Editing an antibody Fv against a DUF3263 domain-containing protein

The target is a DUF3263 domain-containing protein: MTAEDAVDETQDVEPTSRPRDVITESDHELIKIWSQAWRYPGMRNAKVMEVTGLSVTRAAQRLNELIDMPEALAAHPVEVNRLQRIRRKVPATVTGP

The starting heavy and light chains, each numbered sequentially, are: VH: DVQLQESGPSLVKPSQTLSLTCSVTGDSISNKAWSWIRKFPGNRLEYMGYVDKYGDTGYNPSLKSRISITRDTSKNQYYLDLNSVTTEDTATYYCANFLLEYWGQGTLVTVSA VL: DIVLTQSPATLSVTPGNSVSLSCRASQSVESDLHWYQQKSHESPRLLIKYAGLRESGIPSRFRGRGRGTRFRLSINSVETEDFGMYFCQQSNEDLATFGGGTKLEIK

Computed backbone of the complex, before any changes:
């Protein structure tokens, strides 16, 4: 059982009050799902939204935070390294959901 | 089997706040995102907005100053508040999951003096 | 904001004939285009997701195709239960938008 399972009731608190330094169960799933090969990117996005309970835009923002965390690299070294390489190849002005 | 059910007043006066409740059964709302949609007379659908698992929201820009979507996980409900309504807000209001796969039955709200 | 334009607005058909409904997006939505049916006094029903994937329980006479900005929904051998409104919806952005709808009615 992860700490996030024990604190599901925190969904009723302030919208922006989420722990940035703690990797949750949904964060682990987000890394795994985003790293998979998907025939249809829209289906990846639907799975991301289903698992995280977040919009794709907010999930992508969280993913960017996660791939800079040492704990995420330690747990998902192949996935995080690949995601970091992909991010480095996208121009800095290319932003969006 | 997940079910959504809208409830609230069927008649609201202009300038008042329209307040609706979506009751969800068969699943918890806690770790999911949820939507409100409306259908105007003449069969035009408008996506109004969503609330995510942290209570963060995204709103249709045409409604941004007037809309509030909130939730209460202890009641397994989420809510729509639409301020300062006019007759142009007369519509059938639906709740649905974020992916728009499951919809409530809809509730007609008429805005009239 | 992604605008979806459906045509025709109304399509009259005799049961047994086939029809095709059009949805055009103002910018590419890739394959993130979905089709709904709404009959009188009912909620919208998801028919086709991601341009061409039928939802569970949807008859094979419903077929979707398209990518980018141009999408079509075909109904082979229209049955009396098929009359009603049809809407396209995009999920390429966090905020969904819907087309204006096509009313399929008996000729």
């Amino acid at each position: 059982m992860t700490a996030e399972d024990a604190v599901d009731e925190t969904q009723d608190v302030e919208p922006t009050s989420r722990p940035r330094d703690v990797i949750t169960e949904s964060d682990h799933e987000l890394i795994k799902i985003w790293s998979q090969a998907w025939r249809y990117p829209g289906m990846r996005n639907a799975k991301v939204m289903e698992v995280t309970g977040l919009s794709v835009t907010r999930a992508a923002q969280r993913l960017n935070e996660l791939i800079d965390m040492p704990e995420a690299l330690a747990a998902h070294p192949v996935e995080v390294n690949r995601l970091q390489r992909i991010r480095r190849k996208v121009p800095a002005t290319v932003t969006g959901p | 089997d997940v079910q959504l059910q809208e409830s609230g007043p069927s008649l609201v006066k202009p300038s008042q706040t329209l307040s609706l409740t979506c009751s969800v059964t068969g699943d918890s709302i806690s770790n999911k995102a949820w939507s409100w949609i409306r259908k105007f007379p003449g069969n035009r659908l408008e996506y109004m907005g969503y609330v995510d698992k942290y209570g963060d929201t995204g709103y249709n820009p045409s409604l941004k100053s007037r809309i509030s979507i909130t939730r209460d996980t202890s009641k397994n409900q989420y809510y729509l508040d639409l301020n300062s309504v006019t007759t142009e807000d007369t519509a059938t209001y639906y709740c649905a999951n974020f992916l728009l796969e499951y919809w409530g039955q809809g509730t007609l709200v008429t805005v009239s003096a | 904001d992604i605008v979806l334009t459906q045509s025709p607005a109304t399509l009259s058909v005799t049961p047994g004939n086939s029809v095709s409904l059009s949805c055009r997006a103002s910018q590419s939505v890739e394959s993130d285009l979905h089709w709904y049916q709404q009959k009188s006094h009912e909620s919208p029903r998801l028919l086709i997701k991601y341009a061409g994937l039928r939802e569970s329980g949807i008859p094979s006479r419903f077929r979707g195709r398209g990518r980018g900005t141009r999408f079509r929904l075909s109904i082979n051998s229209v049955e009396t239960e098929d009359f009603g409104m049809y809407f396209c919806q995009q999920s390429n952005e966090d905020l969904a938008t819907f087309g204006g709808g096509t009313k399929l009615e008996i000729k």

Every structure and binding effect described here is a computed prediction, and none has been measured.

1. Q: Heavy Ala33, in CDR-H1, only grazes target Gly53. Is heavy A33S predicted to impair binding? A: Yes, predicted binding is impaired, and the starting design remains the running best. The serine hydrogen bonds to the backbone of target Gly53, but heavy Lys53 stops packing there, and light Asp94 loses its bond to the backbone of target Thr57. The added hydroxyl may cost more in fit than its bond repays.

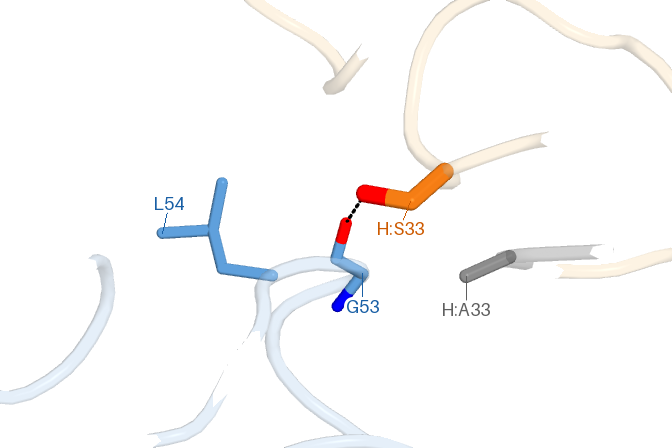
Heavy A33S beside target Gly53 and Leu54, with the old side chain gray, the new one orange and the target blue. Only one of the repeated predictions is pictured each time, with dashes for its possible hydrogen bonds; the text follows the consensus of the predictions, so the two can differ.

2. Q: Light Tyr50, in CDR-L2, rests against target Gly42 and Met43 and hydrogen bonds to that glycine's backbone. If the running best acquires light Y50L, which way would predicted binding move? A: Probably nowhere, so the edit is not kept. The pose shifts, and leucine touches both residues without the hydrogen bond, suggesting that packing matters more here than the hydroxyl.

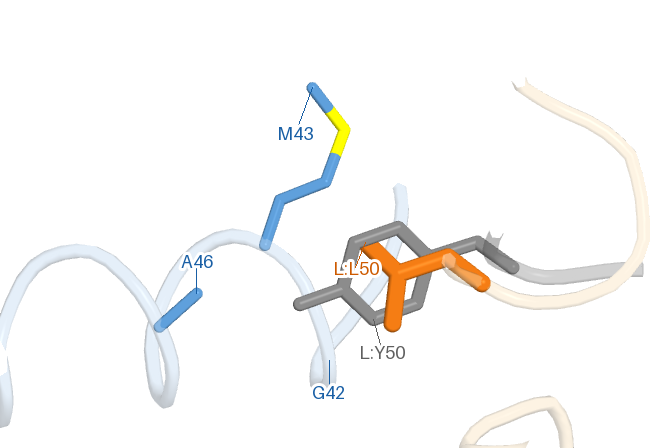
Light Y50L with target Gly42, Met43 and Ala46.

3. Q: Light Asp32, in CDR-L1, makes only glancing contact with target Gly42. Does light D32T make the modelled binder stickier? A: No, it is predicted to be far less sticky, and aspartate stays. The variant cannot be placed reliably on the target. Losing the charge may matter, but so faint a contact does not explain the drop.

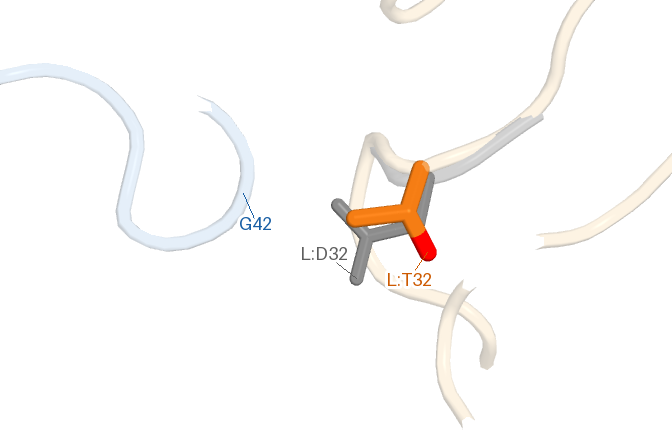
Light D32T next to target Gly42.

4. Q: Heavy Asp52, in CDR-H2, lies against target Leu54 and forms a salt bridge with target Arg58. Is the predicted effect of heavy D52E on affinity positive, negative or null? A: Positive, and this variant becomes the running best. Glutamate keeps both contacts, adds packing against target Arg58, and hydrogen bonds to the backbone and side chain of target Ser55. Its extra methylene probably gives the acid the reach it needs, outweighing the bonds that heavy Lys53 loses to target Ser26 and Thr52.

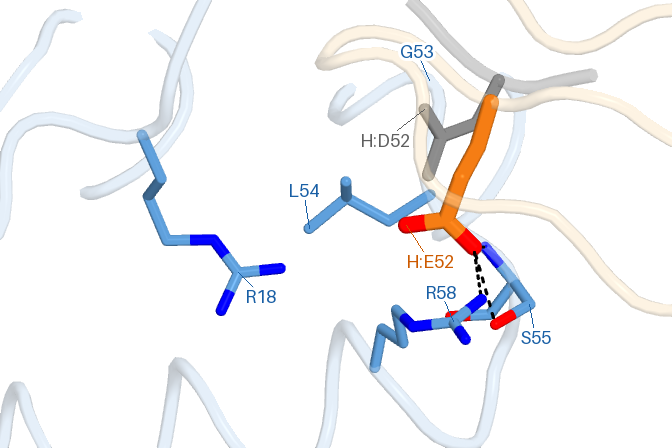
Heavy D52E among target Leu54, Ser55 and Arg58.

5. Q: Heavy Asp56, in CDR-H2, now packs against target Arg58 and pairs with its charge. Is heavy D56E expected to impair binding? A: No, predicted binding is left intact, and the running best stands. Glutamate makes the same contacts, while heavy Tyr54 loses touch with target Leu54. Extra length seems to offer little where aspartate already reaches its partner.

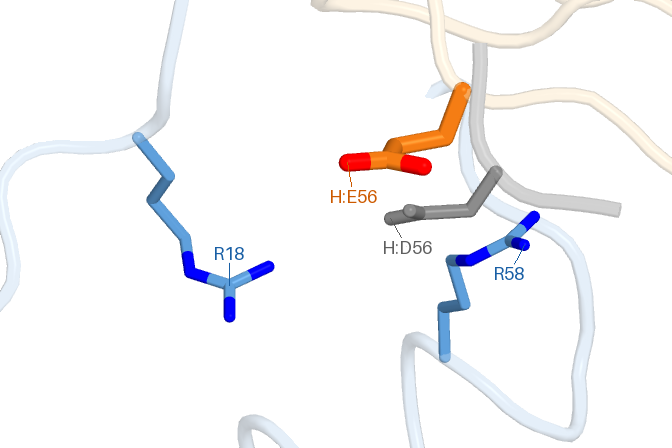
Heavy D56E with target Arg18 and Arg58.

6. Q: Heavy Tyr54, in CDR-H2, lies along the target loop from Thr16 to Pro19 and touches target Leu54, while light Tyr50 meets target Gly42 and Met43. With heavy Y54F and light Y50P together, where would predicted binding go? A: Most likely far downward, and neither edit is kept. No dependable bound arrangement emerges. Proline restricts the backbone and could distort CDR-L2, but this variant cannot separate the two edits.

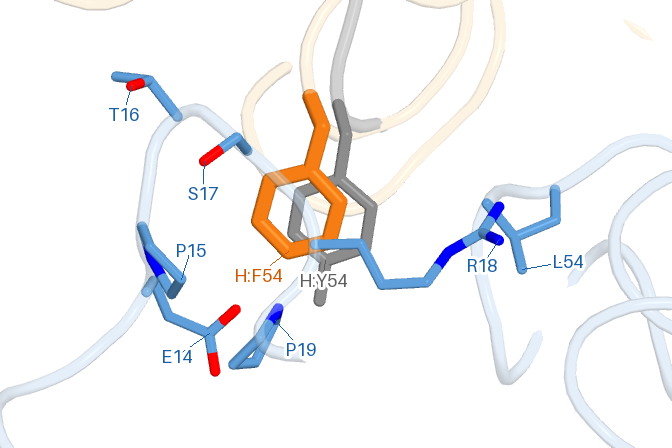
Heavy Y54F beside target Glu14 through Pro19 and Leu54.

7. Q: Light Leu53, in CDR-L2, touches target Met43, and heavy Tyr54 still lines target Thr16 through Pro19 and Leu54. Do heavy Y54F and light L53P make the modelled binder stickier? A: No, the prediction is less sticky, so both are dropped. Phenylalanine retains target Ser17, Arg18 and Leu54 but loses Thr16 and Pro19, and proline has no lasting contact with the target. Thinner packing at either site could be responsible.

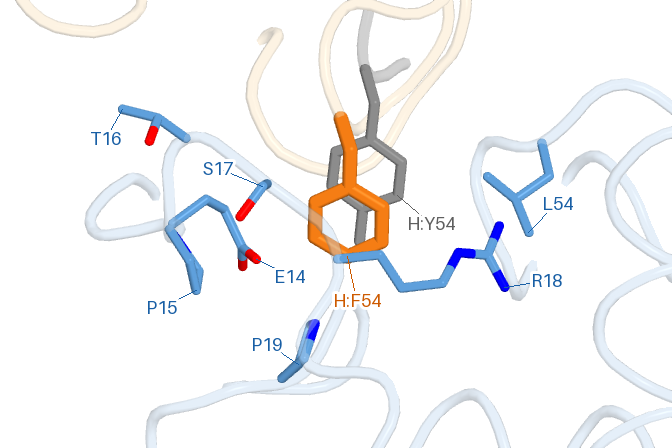
Heavy Y54F with target Leu54 and the stretch from Glu14 to Pro19.

8. Q: Light Asp32 just brushes target Gly42. Is the computed effect of light D32Y on affinity positive, negative or null? A: Strongly negative, and the edit is discarded. The variant has no convincing position on the target. Threonine and tyrosine differ greatly in size yet fare alike, hinting that aspartate's charge or its influence on the loop matters.

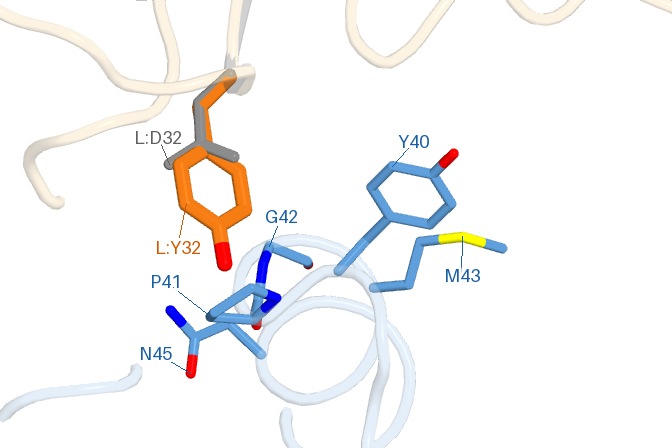
Light D32Y near target Tyr40 through Met43 and Asn45.

9. Q: Heavy Glu52 touches target Leu54, hydrogen bonds to target Ser55 and forms a salt bridge with target Arg58. Is heavy E52N predicted to impair binding? A: Yes, severely, so glutamate stays. The modelled complex is too uncertain to show new contacts. Asparagine is shorter and neutral, so it probably sacrifices both the reach and the charge pairing.

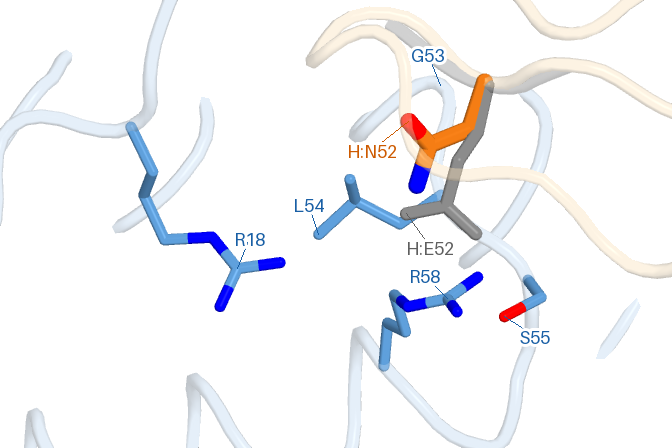
Heavy E52N with target Leu54, Ser55 and Arg58.

10. Q: Heavy Tyr54 contacts target Thr16 through Pro19 and Leu54, and heavy Asp56 pairs with target Arg58. Suppose the running best acquires heavy Y54W and heavy D56P: which way would predicted binding move? A: Downward, most likely, and neither is carried forward. Tryptophan reaches target Pro15 but gives up Thr16 and Leu54, while proline touches target Arg58 without a salt bridge. Altered packing, the missing charge or a stiffer CDR-H2 could each contribute.

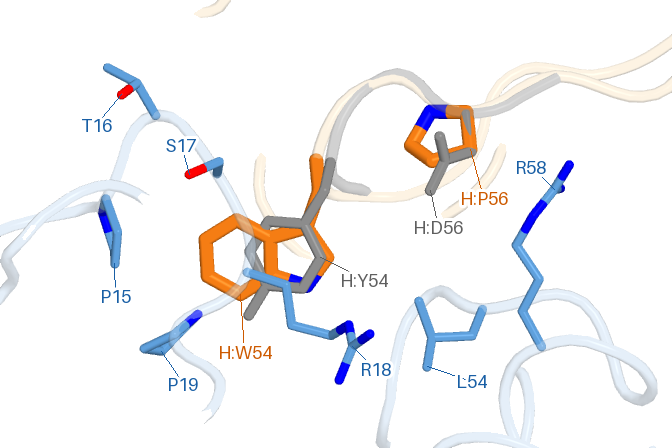
Heavy Y54W and D56P with target Pro15 through Pro19, Leu54 and Arg58.

11. Q: Heavy Gly58, in CDR-H2, has no consistent contact with the target. Does heavy G58W make the modelled binder stickier? A: No, it is expected to be less sticky, and glycine remains. Tryptophan finds no partner either, and the pose moves, parting heavy Leu99 from target Glu50 and costing light Asp94 its packing against target Ser55. The bulky ring may disturb the interface indirectly.

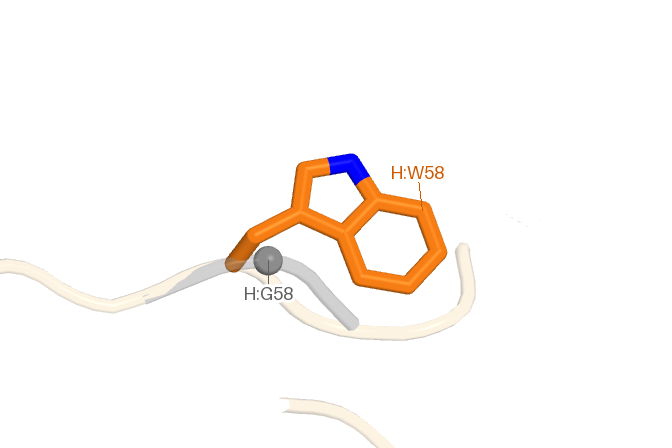
Heavy G58W, with no target residue near enough to draw.

12. Q: Heavy Glu52 engages target Leu54, Ser55 and Arg58. Is the predicted effect of heavy E52W on affinity positive, negative or null? A: Negative by a wide margin, so the running best is unchanged. No trustworthy pose is found. A large neutral ring cannot replace the salt bridge and may crowd the site, which fits the apparent need for an acid here.

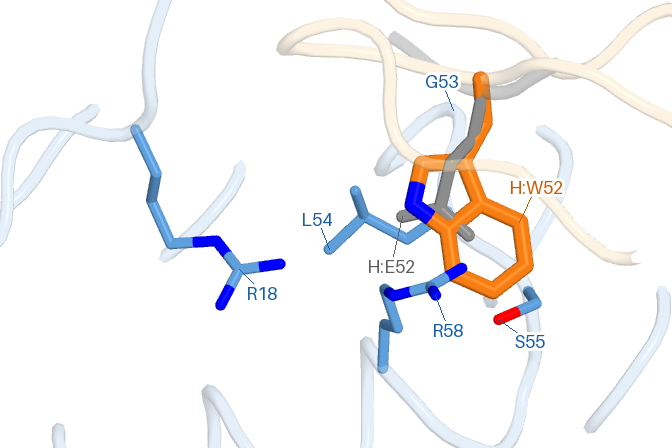
Heavy E52W among target Leu54, Ser55 and Arg58.

13. Q: Heavy Asp56 forms a salt bridge with target Arg58, and light Leu53 leans on target Met43. Are heavy D56Q and light L53M predicted to impair binding? A: No, predicted binding holds about level, and neither is adopted. Glutamine still touches target Arg58, without the charge pair, and methionine still meets target Met43. That salt bridge looks dispensable, although the two edits could be offsetting each other.

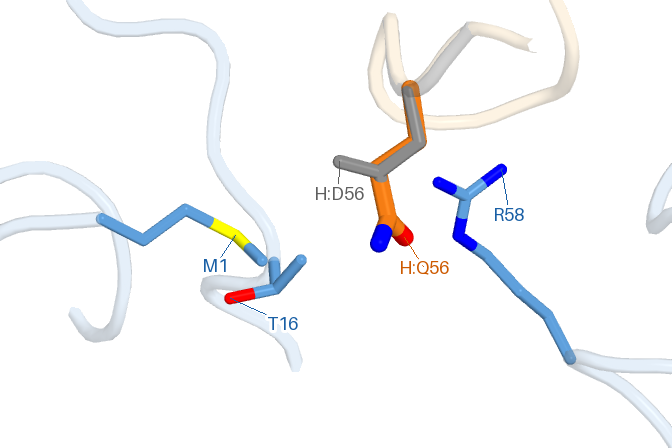
Heavy D56Q with target Met1, Thr16 and Arg58.

14. Q: Light Leu53 packs against target Met43. If the running best takes on light L53F, in which direction would predicted binding move? A: Upward, most likely, making this the running best, with heavy D52E retained. Phenylalanine keeps target Met43 and extends to target Tyr40, which light Ser31 now touches too. Although light Asp94 loses a bond to the backbone of target Thr57, the broad ring probably covers this aromatic and sulfur-containing patch better than leucine does.

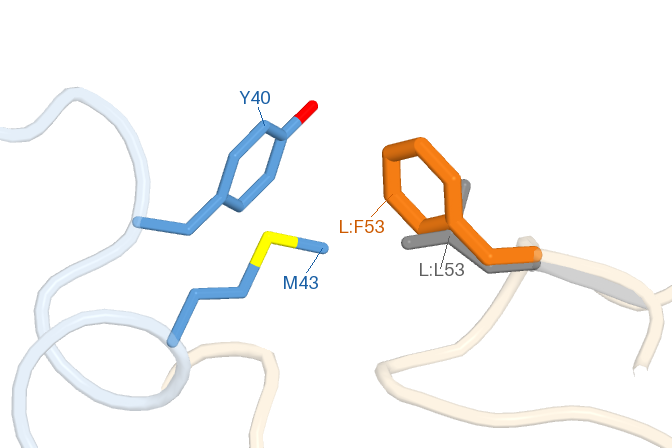
Light L53F beside target Tyr40 and Met43.

15. Q: Light Tyr50 sits against target Gly42 and Met43, hydrogen bonding to the glycine's backbone. Does light Y50M make the modelled binder stickier? A: No, it is predicted to be about equally sticky, and the running best stands. Methionine preserves the packing without the bond, while light Ser31 loses target Tyr40. As with leucine, a nonpolar side chain appears sufficient.

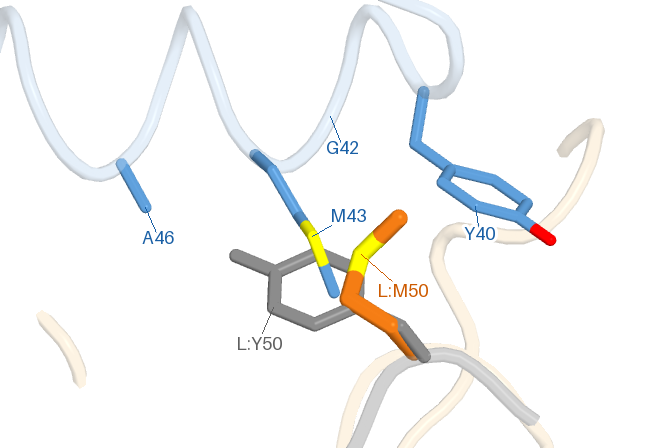
Light Y50M with target Tyr40, Gly42, Met43 and Ala46.

16. Q: Heavy Tyr54 now rests on target Ser17, Arg18 and Leu54. Is the computed effect of heavy Y54E on affinity positive, negative or null? A: Negative, so tyrosine stays. Glutamate keeps no stable hold on the target, though heavy Lys53 regains a bond to the backbone of target Thr52. Despite the nearby arginine, this site seems to reward a ring's packing surface more than an opposite charge.

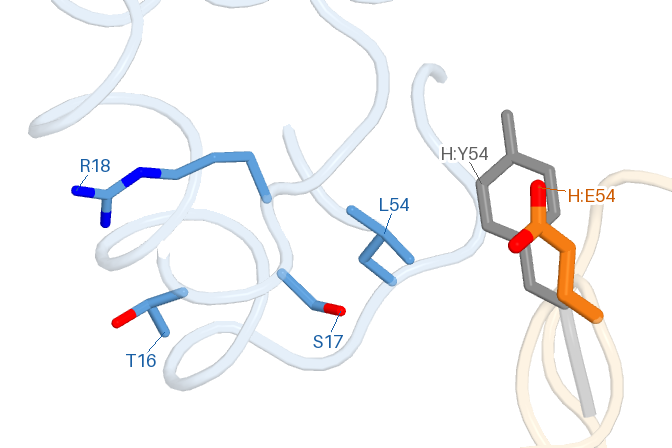
Heavy Y54E near target Thr16, Ser17, Arg18 and Leu54.

17. Q: Light Asp32 still only skims target Gly42. With light Phe53 now in place, is light D32Y expected to impair binding? A: Yes, predicted binding is badly impaired, and the edit is dropped. Again the binder cannot be positioned with any certainty. The preference for aspartate persists in this background, and its direct contacts still do not explain why.

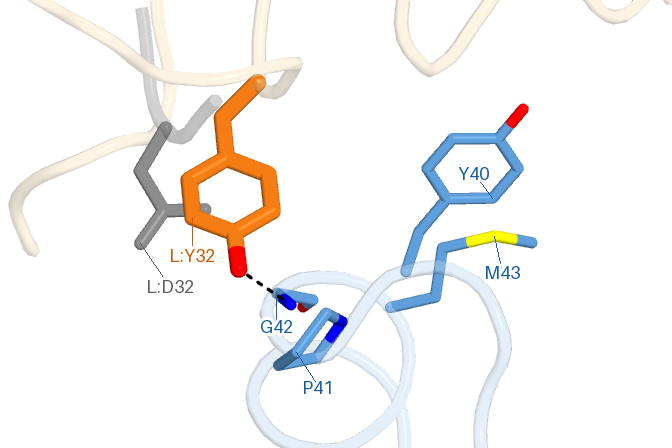
Light D32Y beside target Tyr40, Pro41, Gly42 and Met43.

18. Q: Heavy Ala33 grazes target Gly53, while light Tyr50 bonds to the backbone of target Gly42 and packs against it and target Met43. If the running best acquires heavy A33G and light Y50M, which way would predicted binding move? A: Upward, most likely, and both are kept. Glycine still hardly touches target Gly53, and methionine keeps the packing without the bond. Heavy Phe98 gains target Leu54, light Asp94 recovers its bond to the backbone of target Thr57, and light Ser31 loses target Tyr40. Since light Y50M alone is neutral in variant 15, heavy A33G appears to make the difference, at least alongside methionine, perhaps by letting neighboring loops settle closer.

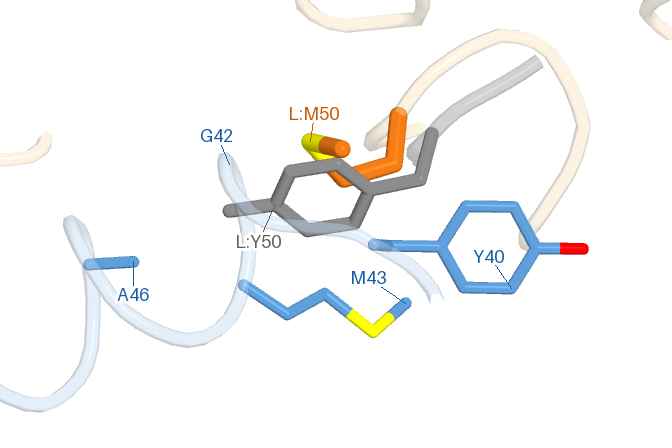
Light Y50M among target Tyr40, Gly42, Met43 and Ala46.

The overall best is variant 18, which carries heavy A33G, heavy D52E, light Y50M and light L53F. Its interface is modelled with confidence, and it is predicted to bind far better than the starting design.

Its sequence is: VH: DVQLQESGPSLVKPSQTLSLTCSVTGDSISNKGWSWIRKFPGNRLEYMGYVEKYGDTGYNPSLKSRISITRDTSKNQYYLDLNSVTTEDTATYYCANFLLEYWGQGTLVTVSA VL: DIVLTQSPATLSVTPGNSVSLSCRASQSVESDLHWYQQKSHESPRLLIKMAGFRESGIPSRFRGRGRGTRFRLSINSVETEDFGMYFCQQSNEDLATFGGGTKLEIK

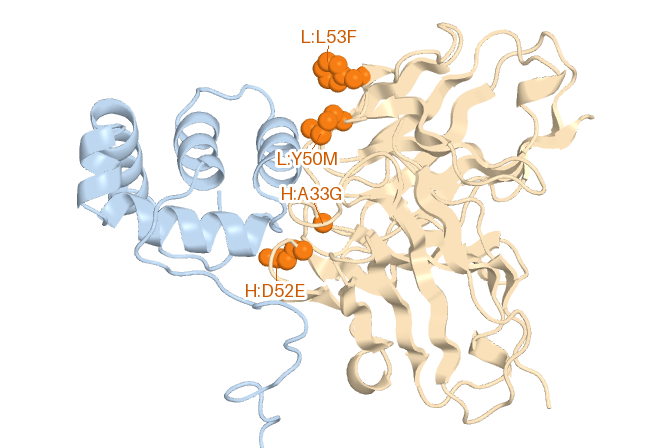
The whole final complex, with the target pale blue, the binder pale orange and the side chains that differ from the start as orange spheres.

What does this target want from a binder? Around target Leu54, Ser55 and Arg58, the predictions favor an acid with reach at heavy position 52: glutamate beats aspartate, while asparagine and tryptophan fare far worse. They favor keeping heavy Tyr54 against the target loop around Arg18. Heavy position 56 is more forgiving, accepting either acid and, in one paired variant, glutamine.

Around target Tyr40, Gly42 and Met43, the predictions favor nonpolar coverage. Phenylalanine is the best residue tried at light position 53, while tyrosine, leucine and methionine serve about equally at light position 50.

Several unedited residues also carry the modelled interface, though their preferences are untested. In CDR-H3, heavy Phe98 and Leu99 together cover target Ala46, Met49, Leu54 and Ser55. Heavy Tyr50 also meets target Ser55, and heavy Lys53 pairs backbone to backbone with target Gly53. Hydrogen bonds link light Asp94 to target Val56 and Thr57, heavy Thr57 to target Arg58, and heavy Thr73, in the framework, to target Glu14.

Finally, the predictions favor care at positions that scarcely touch the target: keeping light Asp32, and using glycine at heavy positions 33 and 58. They argue against serine at heavy 33, tryptophan at heavy 58, glutamate at heavy 54 and losing the charge at heavy 52. Every variant that puts proline into a contact loop is also predicted to bind worse, though each carries a second edit that may share the blame.